The target was the glycerol-3-phosphate responsive antiterminator of a Clostridiaceae bacterium. Its site was a mostly helical surface, formed largely by the C-terminal part of the chain, where hydrophobic side chains lay beside polar and charged ones. The binder was a nanobody (VHH) of 117 residues, numbered here sequentially along the chain and not by an antibody scheme.

Target sequence: MLNNEFMNQLNRSPVIFSMKDEQNFKRAVLSDYKILFFLFGDIATIADHISLAKQHGKIVFVHLDLINGMASHEAAVEFISKYTDADGVISTKPRLLRYAKKFDLLTILRIFMLDSMAFENGIYNIEHCEPDLVEILPGIATKSFALVREHCDLPLIAGGFIRNQKDMLDAISAGASAVSSTRFELHKVNKAIADSFDSKEEE

Starting nanobody: QLQLVESGGGLVQAGGSLRLSCTASGSPIYMGWFRQGPGKEREFVAYISISDGDTYYADSVKGRFTISRDNAKNTLYLQMNSLKSEDTAVYYCAALYHYSGKLHFVWGKGTRVTVSS

Predicted complex (target, then binder):
């Protein structure tokens, strides 16, 4: 379940780094990024990777469907909960996210806005799994945010095709609370936000 | 509290130039311009990052419009050259702020630009 501490971190660091390989992970752990998405991994190593990220003060989500050696079953949720220090999980499958809420994991429902049927299925899944956050793909389909907002007040994450500051600003102006990107250089947005906040406090 | 005030709109002949101004209160992180033409949806024109000065333009205005900022006065400018009839729109200043622990996207009331042929 969302809490004020997590939401404060999301608002202060609204660019989430999405890691697709080991090289991404090694850069991200030592970076200014606060919130990390594991979009890769292996059952044999994921716990150690998560532990290292947590040691560096990161908030970590794991995409359940993308971890080698894990089936898309409730046992995967139990493994992440019992044997890793992950803060939450990402899935397109509402059944797994409903199950994850039993273990105090944060839940992100991933929705692909390909057509009106995908939109209707996405809204149905939001209502029936009650995720903590929703990630909408592609993140540049910004008209979809208003449509989703008509049906829920959850924090929205814009994912996919966020390549530069303009793509990020377009998503936020359309109602996203945060963006997820594989473009490492976008960490500078989080820095600019933090520096602006610090300047306000000095006044 | 947070206010964006546009000025500089008006009537101009095609091929002409016009400069829009936007005065912002507070300390924005990003500023930009949007526009809404007759019967159209609001569309992006340009952004500027306050921290590093990076600029971004819509393809339809690239090379003709220049976004810039006067740091001392917290004032945003849009220099519009080689104006075309399709540039006719209400132009809105916009800014991204971080305050009270949240991001706020703030809009001005707009200034009208009419390009006659």
């Amino acid at each position: 379940m969302l809490n004020n501490e997590f939401m404060n971190q999301l608002n202060r660091s609204p660019v989430i780094f999405s890691m697709k390989d080991e090289q991404n992970f090694k850069r991200a752990v030592l970076s200014d990024y606060k919130i990390l998405f594991f979009l890769f991994g292996d059952i044999a190593t994921i716990a150690d990777h998560i532990s290292l990220a947590k040691q560096h003060g990161k908030i970590v989500f794991v995409h359940l469907d993308l971890i080698n050696g894990m089936a898309s079953h409730e046992a995967a949720v139990e493994f992440i909960s019992k044997y890793t220090d992950a803060d939450g999980v990402i899935s397109t499958k509402p059944r797994l996210l409903r199950y994850a809420k039993k273990f105090d994991l944060l839940t992100i429902l991933r929705i692909f806005m390909l057509d009106s049927m995908a939109f209707e299925n996405g809204i149905y899944n939001i209502e029936h799994c009650e995720p903590d956050l929703v990630e909408i793909l592609p993140g540049i389909a910004t008209k979809s945010f208003a449509l989703v907002r008509e049906h829920c007040d959850l924090p929205l994450i814009a994912g996919g095709f966020i390549r530069n500051q303009k793509d990020m600003l377009d998503a936020i102006s359309a109602g996203a609370s945060a963006v997820s990107s594989t473009r490492f250089e976008l960490h500078k947005v989080n820095k600019a936000i933090a520096d602006s906040f610090d300047s306000k406090e000095e006044e | 509290q947070l206010q964006l005030v546009e000025s500089g709109g008006g009537l101009v002949q095609a091929g002409g130039s016009l400069r829009l101004s936007c005065t912002a209160s507070g300390s924005p992180i990003y500023m930009g311009w949007f526009r809404q033409g007759p019967g159209k949806e609001r569309e992006f024109v340009a952004y500027i990052s306050i921290s590093d000065g990076d600029t971004y333009y819509a393809d339809s205005v690239k090379g003709r419009f220049t976004i810039s900022r006067d740091n001392a006065k917290n004032t945003l400018y849009l220099q519009m050259n080689s104006l075309k009839s399709e540039d006719t729109a209400v132009y809105y200043c916009a800014a991204l702020y971080h305050y009270s622990g949240k991001l706020h996207f703030v809009w001005g009331k707009g200034t009208r630009v009419t390009v006659s042929s």

However plausible they seem, all the structures and binding effects described here were computed, and none was measured.

In the starting model, binder Y30, F44, Y47 and Y56 gathered around the target stretch from N164 to D170. Binder I29, H98 and L103 covered a second patch, made of target P14, I193, S196 and F197. Salt bridges joined binder E41 to target K143, and binder D52 and D54 to target K188. Every substitution was in the nanobody, and each mutant was built from and compared with the working design, meaning the best one found up to that point.

The first mutant was I29L+S49N+K102L. Binder I29 had rested against target I193 and S196, while S49 had only grazed target Q165, and K102 target N11. The mutant was predicted to bind far worse. It could not be placed reliably on the target, so there were no new contacts to show which substitution was responsible.

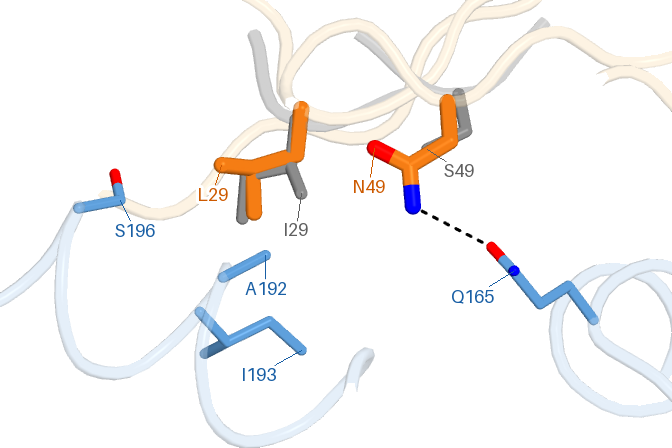
I29L and S49N are shown with target Q165, A192, I193 and S196, with old side chains in gray, new ones in orange and target residues in blue. The close-ups each come from a single predicted structure, whose polar contacts are dashed; some don't hold up in repeat predictions, and the text doesn't count them.

In I29L+G101N+L103E+F105H, the same change at position 29 came with three others. The backbone of binder G101 had hydrogen-bonded to target N11, L103 had lain against target P14 and I193, and F105 against target S173. Together the substitutions were predicted to impair binding. The nanobody took a different pose, with L29 on target F112 and E103 against target L66 and salt-bridged to target R110, while N101 and H105 made only faint contacts. A carboxylate probably suited the leucine's hydrophobic patch poorly, although that substitution was not tested alone.

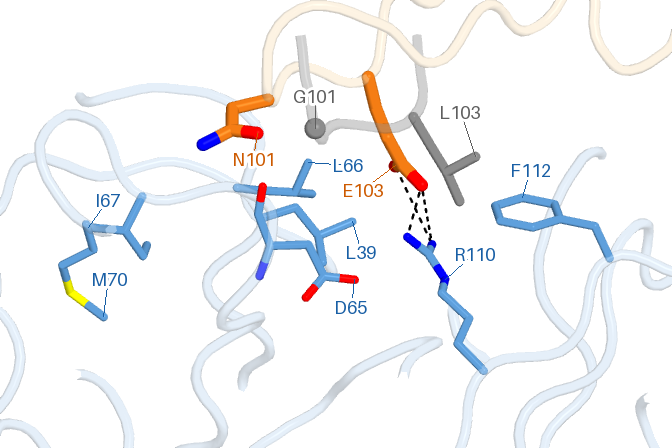
L103E and G101N are shown near target D65, L66, I67 and R110, with the old binder laid onto the new pose.

Next came I29L+D52E+H98N+K102L. Besides positions 29 and 102, it altered binder D52, the salt-bridge partner of target K188, and H98, which had leaned on target F197. It was predicted to bind far worse, and no dependable complex emerged. A small polar amide at position 98 may have been a poor partner for the phenyl ring, but the four effects could not be separated.

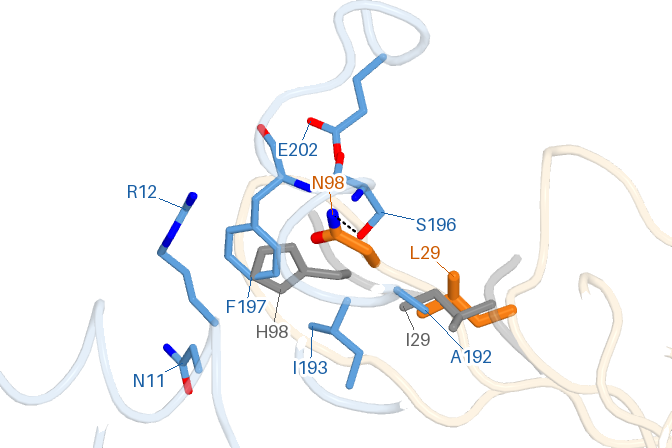
H98N and I29L are shown with target I193, S196 and F197.

S49N was then made alone, replacing a serine in light contact with target Q165. This was predicted to impair binding. The asparagine merely brushed target Q165 and A192, and binder Y47 lost its hydrogen bond to target D170. In this background, the larger side chain apparently disturbed its neighbors without gaining a bond of its own.

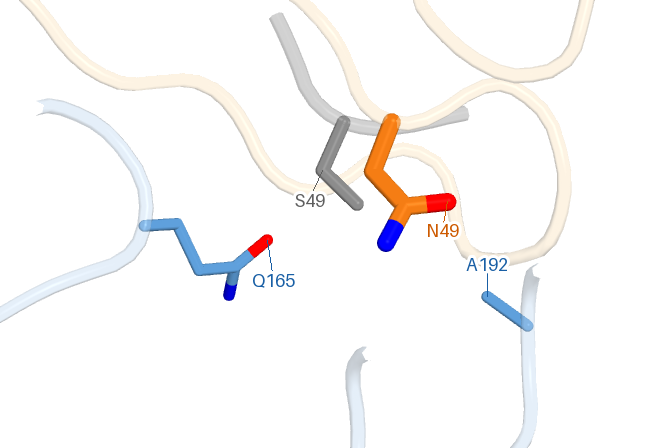
S49N is shown beside target Q165 and A192.

The mutant I29L+H98P+K102L changed the isoleucine on target I193 and S196, the histidine on target F197 and the lysine near target N11. It was predicted to bind better and replaced the starting nanobody as the working design. L29 kept the isoleucine's partners, P98 lay against both target S196 and F197, and L102 lightly touched target N11 and F197. Binder L96 also gained contact with target L169. Proline's nonpolar ring may have suited F197 while stiffening the binder loop, though the gain belonged to the three substitutions as a set.

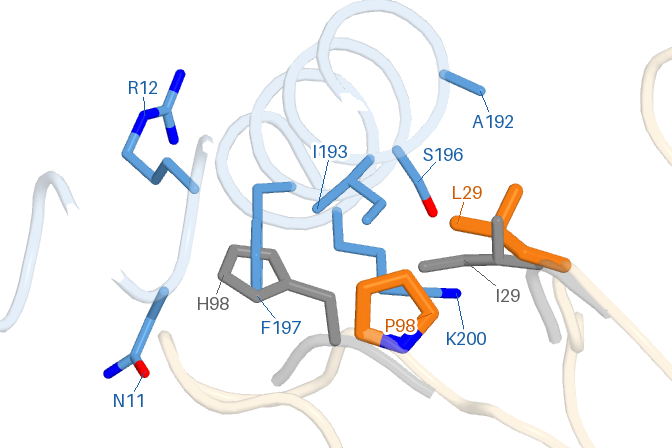
H98P and I29L are shown with target I193, S196, F197 and K200.

On this new background, S49N again replaced the serine at the edge of target Q165. The mutant was predicted to bind far worse and had no trustworthy pose. The serine's slight contact did not explain so large an effect.

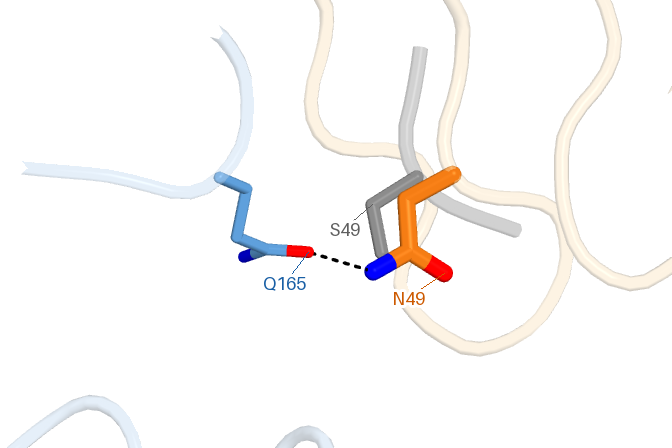
S49N is shown next to target Q165.

L29Y+Y56H+P98M+G101H reached both patches. Binder L29 and P98 had together covered target I193, S196 and F197, and G101 had skimmed target N11 and F197. Y56 had lain along target N164, Q165 and K166, hydrogen-bonding to Q165. The combination was predicted to impair binding severely, and its position on the target was uncertain. Three larger side chains may have crowded the hydrophobic patch, while histidine may have lacked the tyrosine's reach.

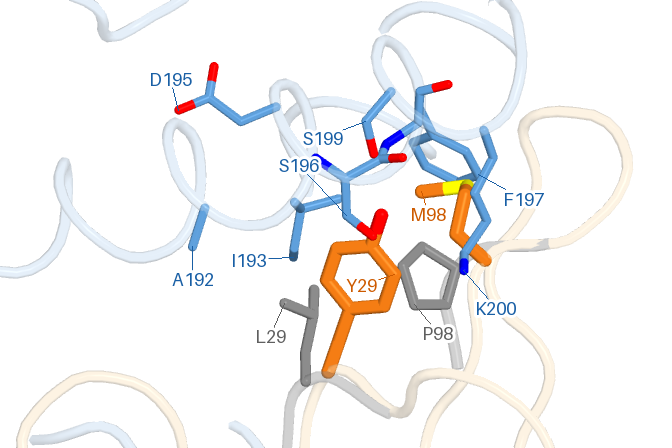
L29Y and P98M are shown near target I193, S196 and F197, with the mutant laid onto the earlier design's pose.

In S51I+Y56Q+L103Y+F105S, the tyrosine on target Q165 was changed along with S51, which had just reached target A192. Binder L103 had nestled among target P14, I193 and F197, and F105 had covered target S173. This mutant was predicted to bind far worse, with no convincing complex. Removing two aromatic rings and enlarging a well-seated leucine could each have spoiled the fit.

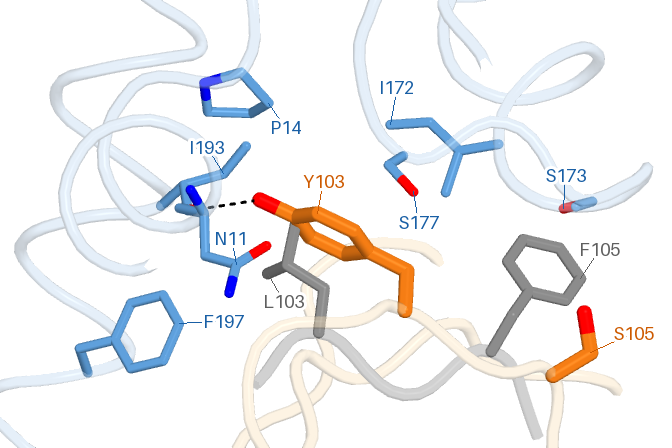
L103Y and F105S are shown with target P14, S173, I193 and F197.

Y56E changed only the tyrosine that had spanned target N164 to K166 and bonded to Q165. It was predicted to impair binding. The glutamate kept contact with target K166 alone and formed no salt bridge. Binder Y47 and D52 lost their hydrogen bonds to target D170 and Q165, respectively, and L29 left target S196. New contacts of binder Y47 with target Q165 and binder W107 with target S173 did not compensate. The broad ring and its hydroxyl seemed to be worth more than a negative charge near the lysine.

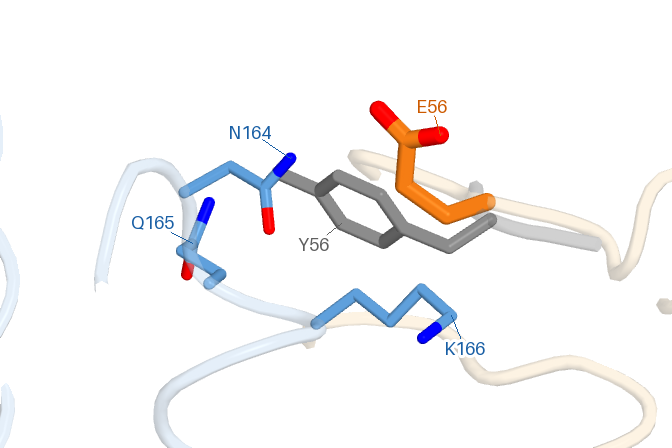
Y56E is shown with target N164, Q165 and K166.

D52H replaced an aspartate that had hydrogen-bonded to target Q165 and paired with target K188. The mutant was predicted to bind far worse and could not be positioned with confidence. Histidine is bulkier and usually neutral, so either the lost charge or the added ring could have been the cause.

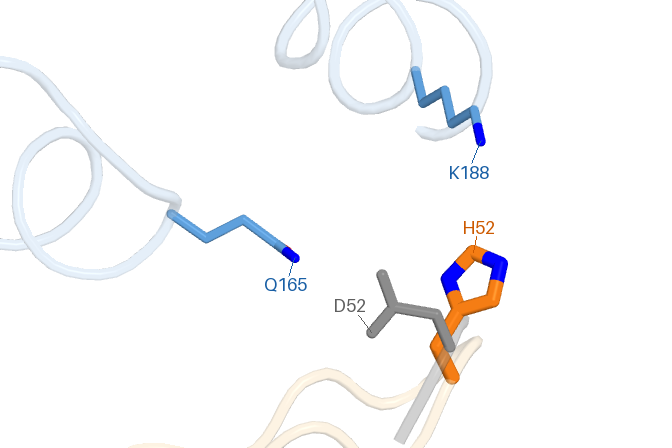
D52H is shown with target Q165 and K188.

P28A changed a proline that had made no lasting contact with the target. It was predicted to improve binding and was carried into the working design. The alanine made no lasting contact either, but the backbone of binder L103 gained a hydrogen bond to target N11, and F105 gained contact with target I172. Binder D52, meanwhile, was left only grazing target Q165. Proline restricts the backbone, so its removal may have let the binding loops settle differently, an indirect way for a residue to shape an interface.

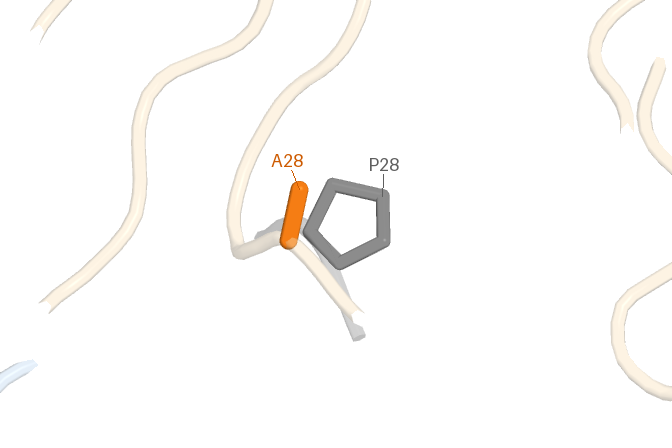
P28A is shown with no target residue close enough to be drawn.

S49N+S51K+D52E+H104T altered four residues at the margins of the interface. Binder S49 and D52 had been in faint contact with target Q165, and S51 with target A192, while H104 had no steady partner. The mutant was predicted to bind better, and all four substitutions entered the working design. N49 now hydrogen-bonded to target Q165, the other three had no steady contacts, and binder L96 left target L169. The new bond may have helped. Since S49N alone had twice been unfavorable, its value apparently depended on the accompanying substitutions, on A28, or on both.

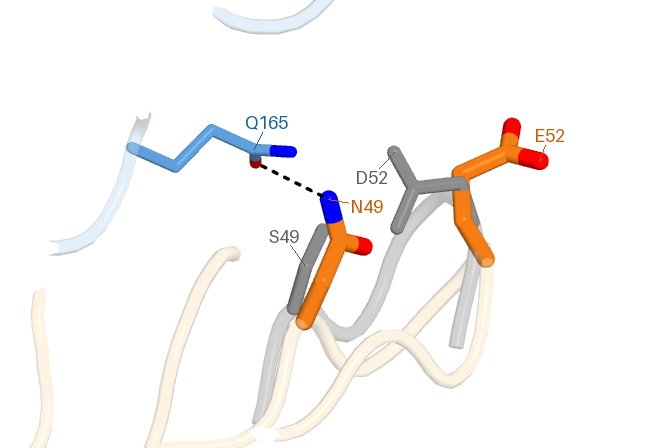
S49N and D52E are shown with target Q165.

L29Y+D54T+Y56F changed the leucine that by then lay on target A192, I193 and S196, along with two hydrogen-bond partners of target Q165. It was predicted to impair binding greatly, and no reliable pose was found. Phenylalanine lacks the tyrosine's hydroxyl and threonine lacks the aspartate's carboxylate, so the bonds to Q165 may have suffered. Tyrosine may also have been too large for position 29.

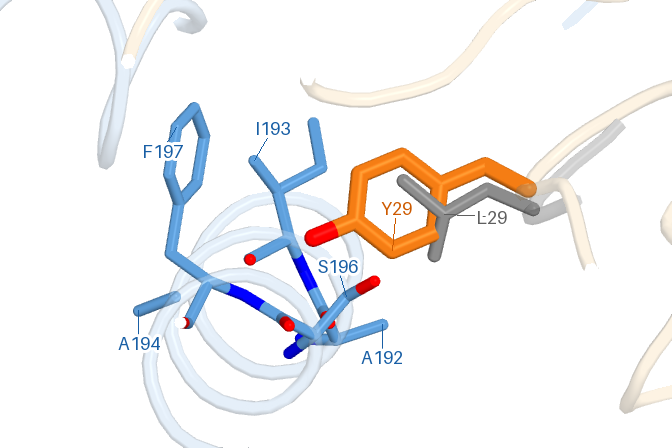
L29Y is shown near target A192, I193 and S196, with the mutant laid onto the earlier design's pose.

The next mutant was Y30M+Y47L+G101W+L103V. Binder Y30 had bonded to target Q165 and covered M168 and L169, while Y47 had bonded to target D170 and covered K166 and L169. G101 had sat lightly by target N11 and F197, and L103 had filled the patch at target P14, I193 and F197. The mutant was predicted to bind far worse, without a credible placement. Neither tyrosine's replacement could supply its hydroxyl, and the size changes at 101 and 103 probably added to the mismatch.

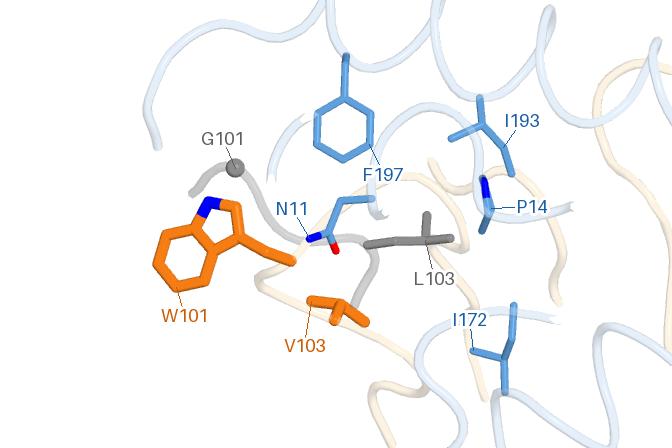
L103V and G101W are shown near target N11, P14, I193 and F197, with the mutant laid onto the earlier design's pose.

In P98R+L102K+T104H, the proline had rested on target S196, F197 and K200, the leucine had brushed target N11 and F197, and the threonine had no regular contact. These substitutions were predicted to impair binding heavily, leaving the pose unresolved. A plausible reason was that arginine gave up the proline's rigidity and brought a positive charge close to target K200.

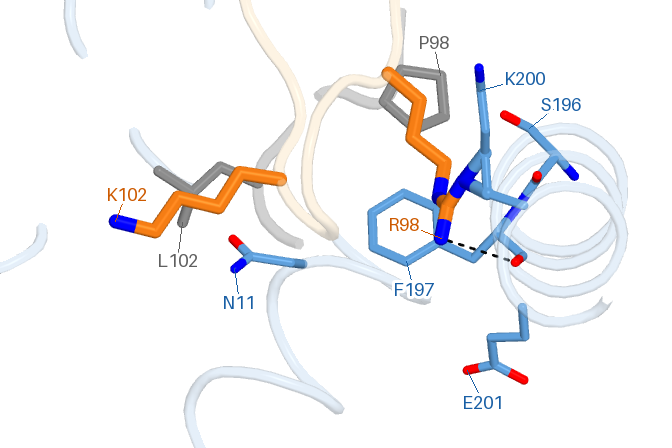
P98R and L102K are shown with target N11, S196, F197 and K200.

N49S+P98N+L102K changed the same proline and leucine, together with the asparagine bonded to target Q165. It was predicted to bind far worse. S49 only grazed target Q165, N98 retained just target F197, and K102 kept the leucine's faint contacts. Binder D54 also lost its bond to target Q165, and L29 its contact with target A192. Both patches thus appeared to loosen, though no single substitution could be blamed.

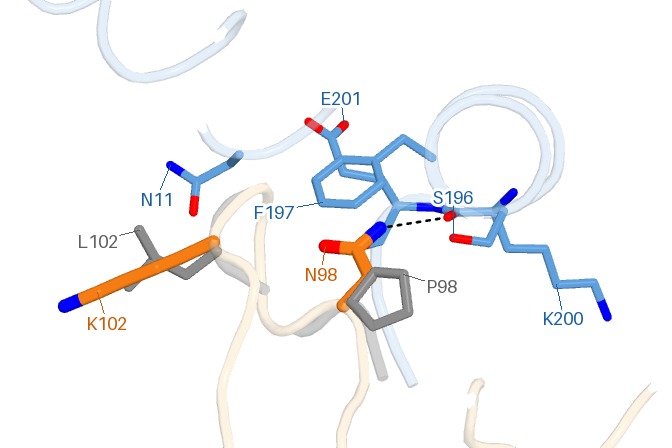
P98N and L102K are shown with target N11, S196, F197 and K200.

Y47R replaced the tyrosine that had lain across target K166, L169 and D170 and hydrogen-bonded to both the side chain and the backbone of D170. It was predicted to impair binding severely, and no well-defined complex resulted. Arginine could in principle pair with an aspartate, but it probably could not reproduce the ring's fit, and target K166 may have repelled it.

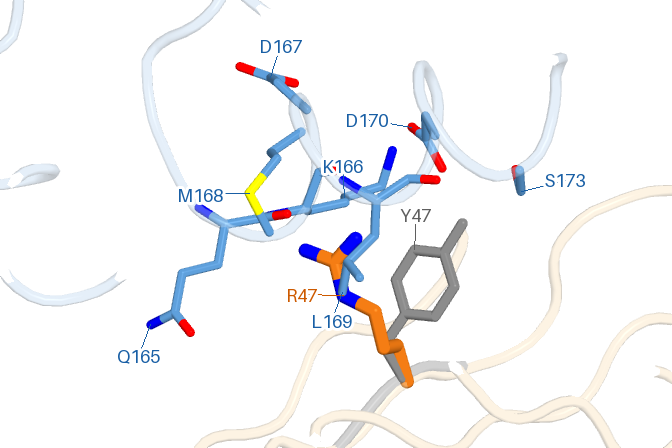
Y47R is shown near target K166, L169 and D170, with the mutant laid onto the earlier design's pose.

The best design overall therefore carried P28A+I29L+S49N+S51K+D52E+H98P+K102L+H104T. It was predicted to bind far better than the starting nanobody, and its interface was modelled with confidence.

Final nanobody: QLQLVESGGGLVQAGGSLRLSCTASGSALYMGWFRQGPGKEREFVAYINIKEGDTYYADSVKGRFTISRDNAKNTLYLQMNSLKSEDTAVYYCAALYPYSGLLTFVWGKGTRVTVSS

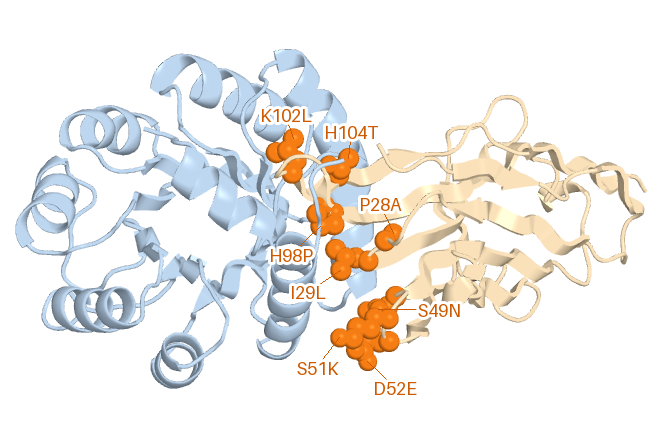
The whole final complex is shown with the target in pale blue, the binder in pale orange and the side chains that differ from the start as orange spheres.

Around target Q165 to D170, the predictions favored aromatic rings and hydrogen-bonding groups. Binder Y30, Y47 and Y56 supplied both, with Y47 bonded to target D170, and Y30, N49, D54 and Y56 converging on target Q165. Binder F44 and F105 added rings against target K166 and S173. The evidence was most direct at positions 47 and 56, where single charged replacements were predicted to impair binding despite an opposite charge nearby.

On the patch around target P14, I193 and F197, the predictions favored compact nonpolar side chains: leucine at binder positions 29 and 103 and proline at 98, although these were only tested in combinations. Backbone hydrogen bonds from binder S27 to target K200 and from L103 to target N11, and the salt bridge from binder E41 to target K143, completed the interface. Alanine was preferred to proline at binder position 28, whereas asparagine at 49 was favored only alongside other substitutions. The models argued against removing the interface tyrosines, putting histidine at 52, or bringing bulky, polar or charged replacements into the hydrophobic patch.